The target is GDP-mannose pyrophosphatase from Planctomycetota.

Target sequence: MELLLKSRKFDVVRERVVGRDGRDHVRDYVIHPGAVVILPMLDEERCLILRQRRPAVGQVLWELPAGTLDIPGESLEIAAARELEEETGHAAGRMERMCAFLTSPGILSEKITAFVAGDLRPTRQNLGPTEEIDVETRELSEVMEMVRDGRIVDGKSVVTLLWYEMRRSRGW

Starting binder: DEDESGMSAEELLEIFQQMLYVYAAQNPGEEGRRAYRIAQRRYRRMARDADLYSRAELIDAFMEIMRELAAN

In silico complex, binder last:
């Protein structure tokens, strides 16, 4: 396995394999440390959601708070709480893991663990110098409509929101 | 429409399939596998006819499958 690019948050690698045709082929893919995504519930009906500028797609997207697991040794729960507080200025008294999923396993090793957070209290935002994030309070029902009508297209956010709605409909 | 401004139906169906796989991994017992098989069959029927649905209708139909799956 050959390293093609090393960056702050991921590596690009090349693997050489012998195909079913008996010939040498290469596969290029991204090694990613993984991430967390958090649905922050202010109460049973309201949540926090972000408007976040994403240079890679040249747009401002509606997203749930999320962050890359780039601190060695940090547990998923600690990372989720830290990222939530940094991006939204809210600390959580409760952090519950809901599910985990792969984002694009054909080219990327990223695994995202989704949480729901509760018992929020205001603290202070601590954004990185290039982050452009605005925090909004919205009714969960409105956010779900934004998923249904295509205003929310960020995949990790869609998975997390639909998963929570599934659980909530069982009487959560 | 969603092809012009957002996530395609194919991308949405991939999300739905991912959610079914996640459910199956969390519910490996015999009852979970039975419920998963029923849900997967319904999902495949929906996916085959996906072009007959709007985005909102696909999401609503899938969430009904998931609610029934989670109830078992």
């Amino acid at each position: 396995m050959e390293l093609l690019l090393k960056s702050r948050k991921f590596d690009v690698v090349r693997e050489r394999v012998v195909g079913r045709d008996g010939r040498d082929h290469v596969r290029d893919y991204v090694i990613h440390p993984g991430a967390v995504v958090i649905l922050p519930m202010l109460d049973e009906e309201r949540c926090l959601i972000l408007r976040q500028r994403r240079p890679a797609v040249g747009q401002v997207l509606w997203e749930l708070p999320a962050g890359t697991l780039d601190i060695p040794g940090e547990s998923l729960e600690i990372a989720a709480a830290r990222e939530l507080e940094e991006e939204t200025g809210h600390a959580a008294g409760r952090m519950e893991r809901m599910c985990a999923f792969l984002t694009s396993p054909g080219i990327l090793s990223e695994k995202i663990t989704a949480f729901v957070a509760g018992d929020l209290r205001p603290t202070r935002q601590n954004l990185g110098p290039t982050e452009e994030i605005d925090v909004e309070t919205r009714e969960l029902s409105e956010v779900m409509e934004m998923v249904r009508d295509g205003r929310i297209v960020d995949g990790k956010s869609v998975v997390t929101l639909l998963w929570y709605e599934m659980r909530r409909s069982r009487g959560w | 429409d969603e092809d012009e401004s957002g996530m395609s139906a194919e991308e949405l169906l991939e999300i739905f399939q991912q959610m079914l796989y996640v459910y199956a991994a969390q519910n490996p017992g015999e009852e979970g596998r039975r419920a998963y098989r029923i849900a997967q069959r319904r999902y495949r029927r929906m996916a085959r006819d996906a072009d007959l649905y709007s985005r909102a209708e696909l999401i609503d139909a899938f969430m009904e499958i998931m609610r029934e799956l989670a109830a078992n």

None of these binders was made or assayed, so every structure and binding outcome is a prediction.

## Trial 1: positions 18 and 70

The starting binder is the first reference. With Q to L at position 18 and A to T at position 70, predicted binding is weaker. In binder helix 1, L18 still touches target F101 but cannot make glutamine's hydrogen bond to the L102 backbone. In helix 3, T70 keeps target M166 and trades packing against R170 for a backbone hydrogen bond. Either change could be responsible.

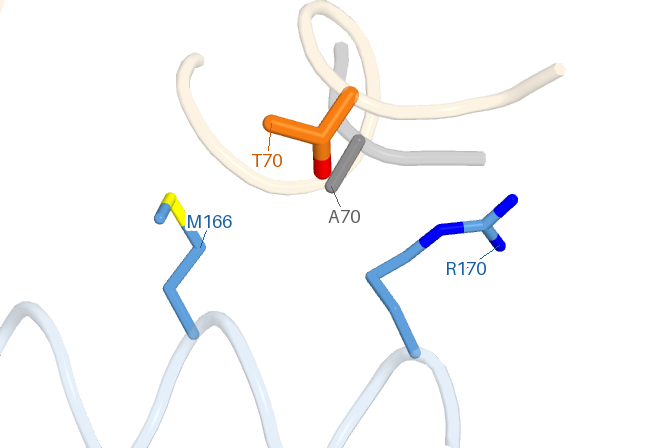
A to T at position 70 near target M166 and R170, with the old side chain gray, the new one orange and target residues blue. Each close-up shows one of several predicted models, with close polar atoms joined by dashes; only those that persist from model to model count as bonds in the text.

## Trial 2: positions 55 and 56

Changing R to M at position 55 and A to S at position 56, both in helix 3, makes predicted binding much weaker. In the reference, binder R55 hydrogen-bonds to the backbone of target V147 and I152, while A56 rests against R148. Methionine's side chain cannot donate such bonds, which may matter, but the variant has no reliable placement to inspect.

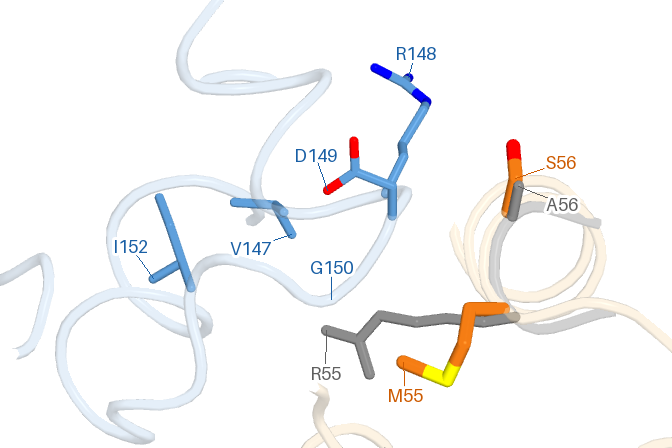
R to M at position 55 and A to S at position 56, near target V147, R148 and I152.

## Trial 3: position 55

R to K at position 55 comes out behind in the prediction. Binder K55 keeps the positive charge, yet only grazes target R148 and loses arginine's backbone hydrogen bonds. Charge alone is apparently insufficient here.

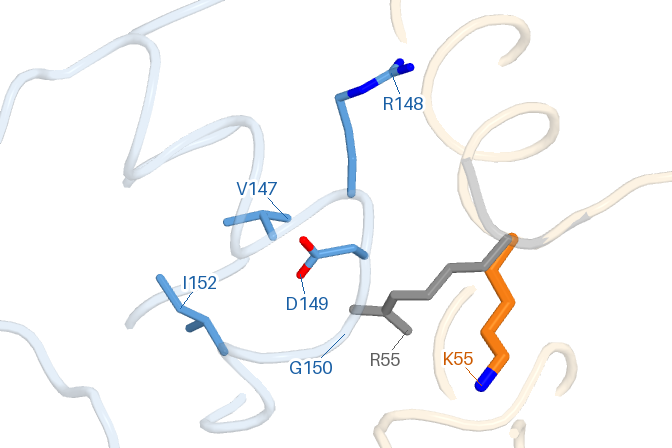
R to K at position 55, near target V147, R148 and I152.

## Trial 4: position 59

With I to D at position 59, the design is predicted to bind much worse. Binder I59, in helix 3, packs against target V147 and R148. The variant's placement is uncertain, but burying a carboxylate in place of a hydrocarbon is probably costly, even near an arginine.

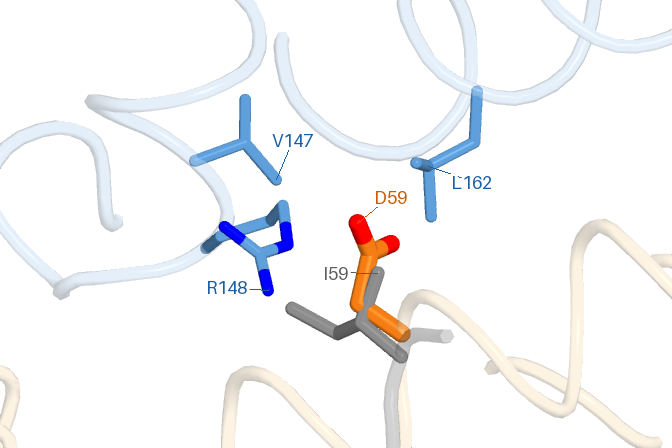
I to D at position 59, laid onto the earlier design's pose, near target V147, R148 and L162.

## Trial 5: position 59

I to F at position 59 also falls far behind in the prediction, again without a dependable pose. Phenylalanine is nonpolar, so the likely difficulty is fitting its ring beside target V147 and R148.

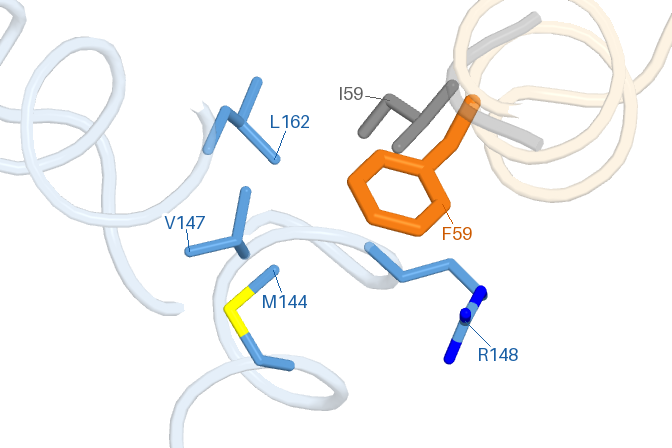
I to F at position 59, near target M144, V147, R148 and L162.

## Trial 6: positions 56 and 70

Predicted binding is weaker with A to N at position 56 and A to N at position 70. Binder N56 still touches target R148. N70 leaves M166, hydrogen-bonds to R170 and reaches W172, while binder Q18 loses its bond to target L102. The new contacts apparently do not make up for what is disturbed.

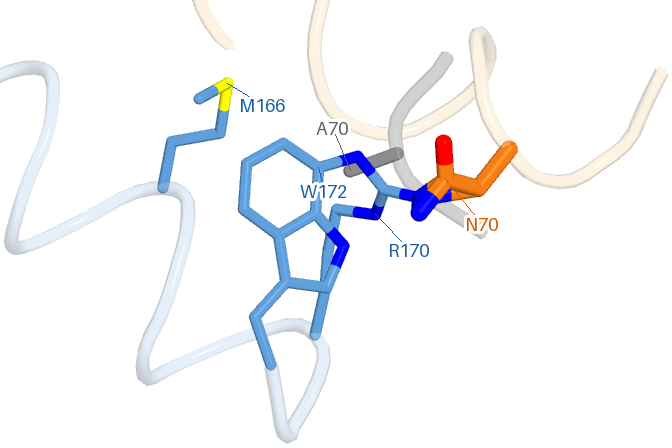
A to N at position 70, near target M166, R170 and W172.

## Trial 7: position 7

The variant with M to F at position 7 is predicted to bind worse. This binder loop residue keeps its contact with target V153 and adds V158, so the contacts do not explain the decline.

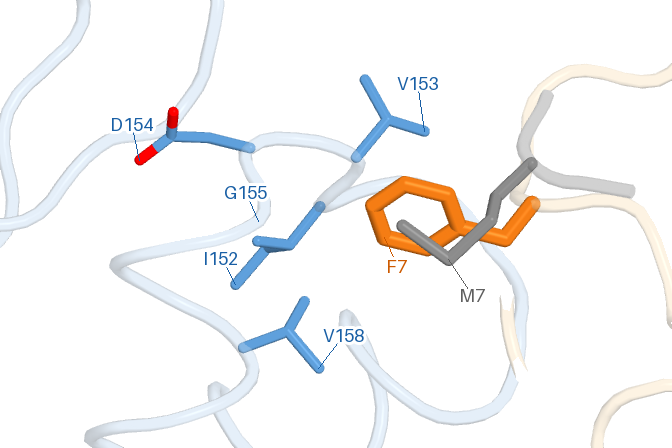
M to F at position 7, near target V153 and V158.

## Trial 8: positions 55 and 59

Together, R to H at position 55 and I to V at position 59 come out ahead in the prediction. Binder H55 stays against target G150 and hydrogen-bonds to the backbone of R148 instead of V147 and I152. V59 keeps R148 but loses V147. These shorter side chains may let helix 3 sit more comfortably, though their contributions cannot be separated. This design becomes the reference.

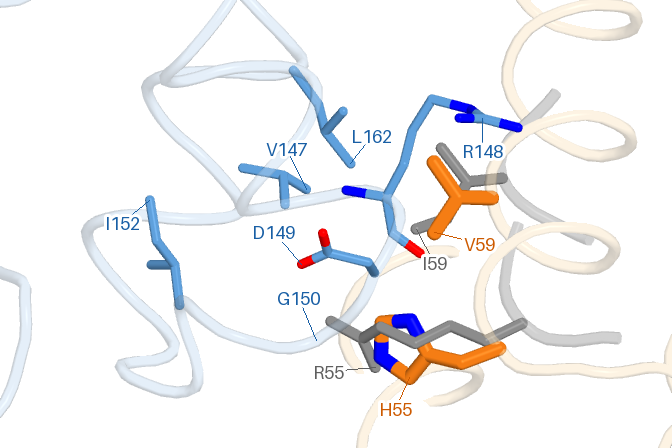
R to H at position 55 and I to V at position 59, near target V147, R148 and G150.

## Trial 9: positions 19 and 23

With M to F at position 19 and Y to W at position 23, both in helix 1, predicted binding is much weaker. Binder F19 retains target L162 and W163 but exchanges V159 for M166. W23 presses against W163, which tyrosine only brushed. Elsewhere, binder R67 gains target W172 and binder M63 loses target E165, suggesting that the added bulk shifts the fit.

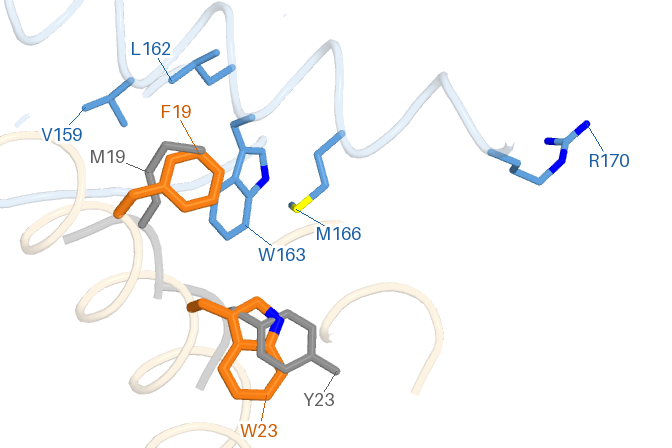
M to F at position 19 and Y to W at position 23, near target V159, L162, W163 and M166.

## Trial 10: positions 4 and 56

E to Q at position 4 and A to G at position 56 leave predicted binding about the same. In the binder's opening loop, Q4 touches target R151 and hydrogen-bonds to its backbone, whereas E4 had no lasting partner. G56 loses packing against target R148 but keeps the bond between their backbones. The effects may be small or may cancel, and the reference stays.

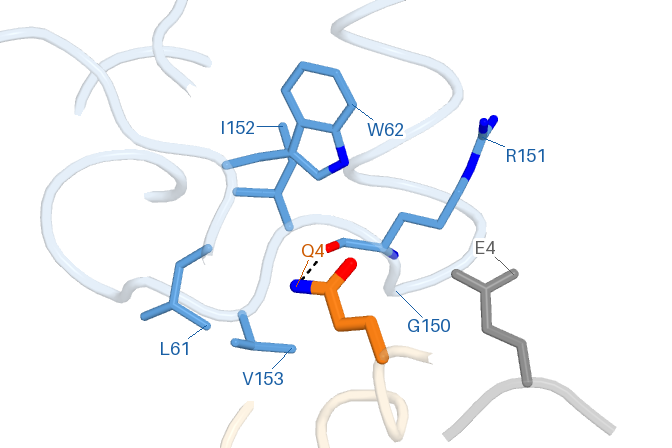
E to Q at position 4, with the old binder laid onto the new pose, near target G150, R151 and I152.

## Trial 11: positions 15 and 70

The prediction is essentially unchanged by I to R at position 15 and A to L at position 70. In helix 1, binder R15 adds target G155 and V159 to isoleucine's contact with V158, plausibly using its long hydrocarbon stem. L70 leaves target R170 for M166 and W172. Binder M7, F16 and Q18 gain contacts, while Q26 loses target W163. A broader interface need not be better, and neither change is kept.

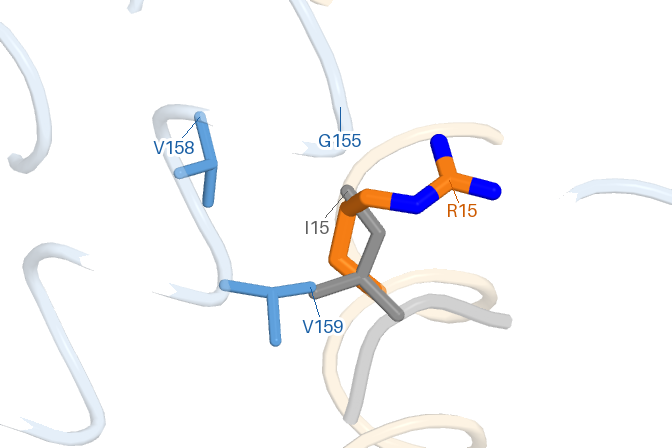
I to R at position 15, near target G155, V158 and V159.

## Trial 12: positions 26 and 56

Q to S at position 26 with A to V at position 56 is predicted to bind far worse. Binder Q26, in helix 1, hydrogen-bonds to the backbone of target M98 and touches W163; serine seems too short for either. V56 keeps its hold on target R148 and adds D149. Losing glutamine's reach is a plausible cause, though valine may contribute.

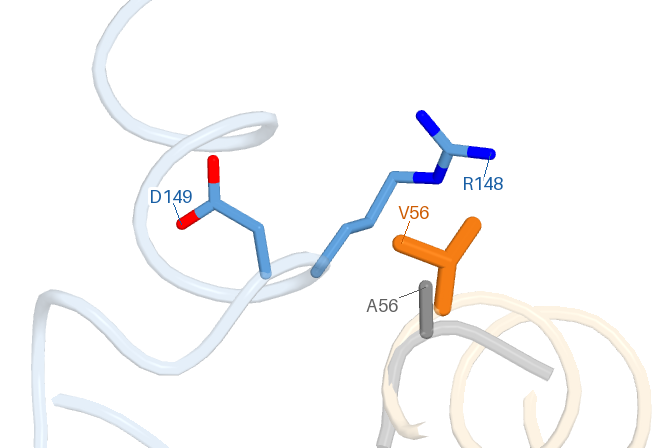
A to V at position 56, near target R148 and D149.

## Trial 13: position 22

Predicted binding is stronger with V to I at position 22, in helix 1. Binder I22 keeps target C99 and W163 and now reaches F101. The extra carbon probably fills nonpolar space between the target's strand and helix, outweighing the lost contacts of binder M19 with V159 and binder Q26 with W163. This is the new reference.

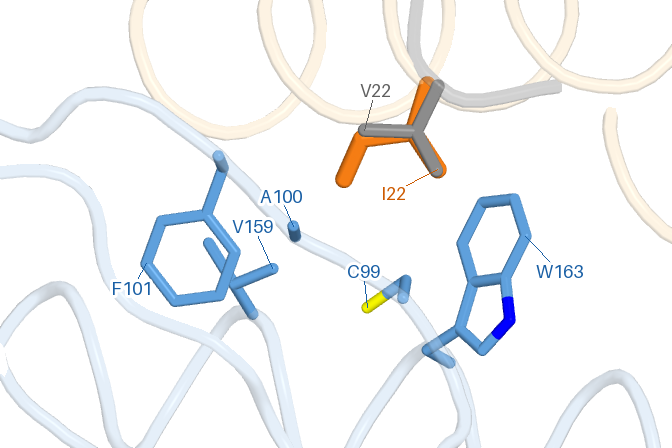
V to I at position 22, near target C99, F101 and W163.

## Trial 14: position 22

I to F at position 22 comes out far behind in the prediction. Binder F22 leaves target C99 and W163 to lie along A100, F101 and L102. Binder M19 and Y23 gain contacts, but Q18 and Q26 lose their hydrogen bonds to the target strand. A site that suits isoleucine appears too tight for a ring.

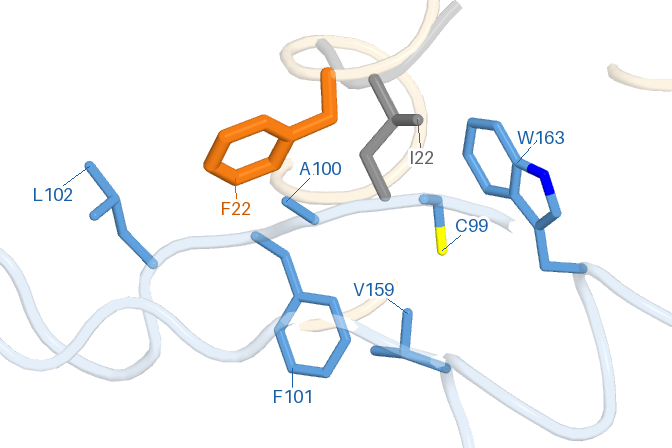
I to F at position 22, near target C99, A100, F101, L102 and W163.

## Trial 15: positions 19 and 56

With M to W at position 19 and A to G at position 56, the design is predicted to bind much worse, and no trustworthy pose emerges. Binder M19 fits against target L162 and W163, where rigid tryptophan may lack room. Since G56 was tolerated in trial 10, W19 is the likelier cause.

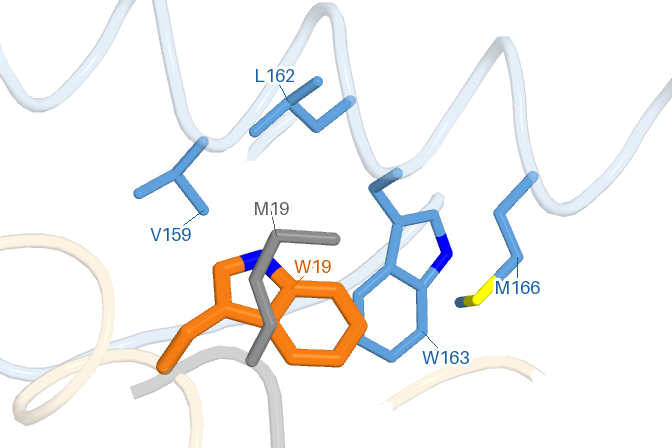
M to W at position 19, near target L162 and W163.

## Trial 16: positions 18 and 25

The variant with Q to I at position 18 and A to D at position 25 is predicted to bind better. Binder I18 gives up the hydrogen bond to target L102, keeps F101 and adds V159, while binder I15 gains target G155. Position 25, also in helix 1, has no lasting target contact before or after. Nonpolar packing may explain the gain, although D25 could act indirectly. Leucine lost the same bond in trial 1 without reaching V159, so shape may matter. Both changes are kept.

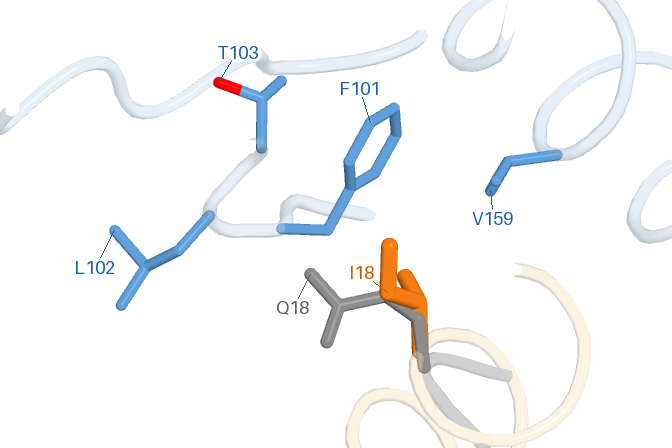
Q to I at position 18, near target F101, L102 and V159.

## What the target wants

The design from trial 16 is the best overall, carrying I18, I22, D25, H55 and V59. It is predicted to bind far better than the starting binder, with a confidently modelled interface.

Final binder: DEDESGMSAEELLEIFQIMLYIYADQNPGEEGRRAYRIAQRRYRRMARDADLYSHAELVDAFMEIMRELAAN

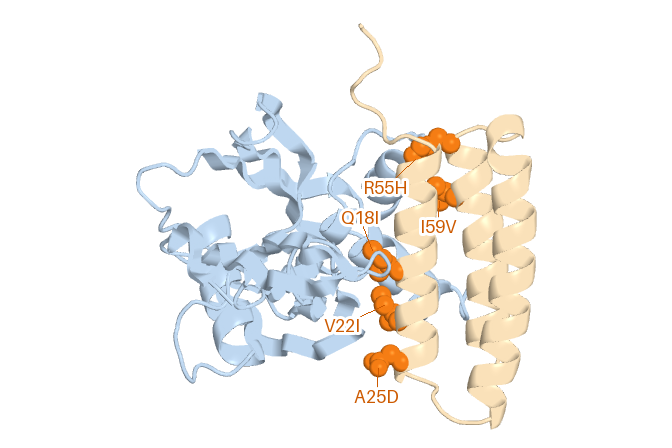
The final complex, with the target pale blue, the binder pale orange and side chains that differ from the start as orange spheres.

On binder helix 1, the predictions favor medium-sized nonpolar side chains: I15, I18, M19 and I22 cover the target surface around F101, V158, V159, L162 and W163. Beside them, Q26 has the length to hydrogen-bond to the target's M98 backbone.

On helix 3, they favor compact residues around target R148: H55 as a backbone hydrogen-bond partner, a small residue at 56, and valine at 59, tried only alongside H55. Binder D60 forms a salt bridge with R148, and M63 and M66 pack against the target helix around M166, though these positions were never varied.

The predictions argue against aromatic rings at binder positions 7, 22 and 59, and probably 19, as well as aspartate at 59 and lysine at 55. Methionine at 55 and serine at 26 are also suspect, though each came with another change. Throughout, a close fit appears to count for more than added bulk or extra contacts.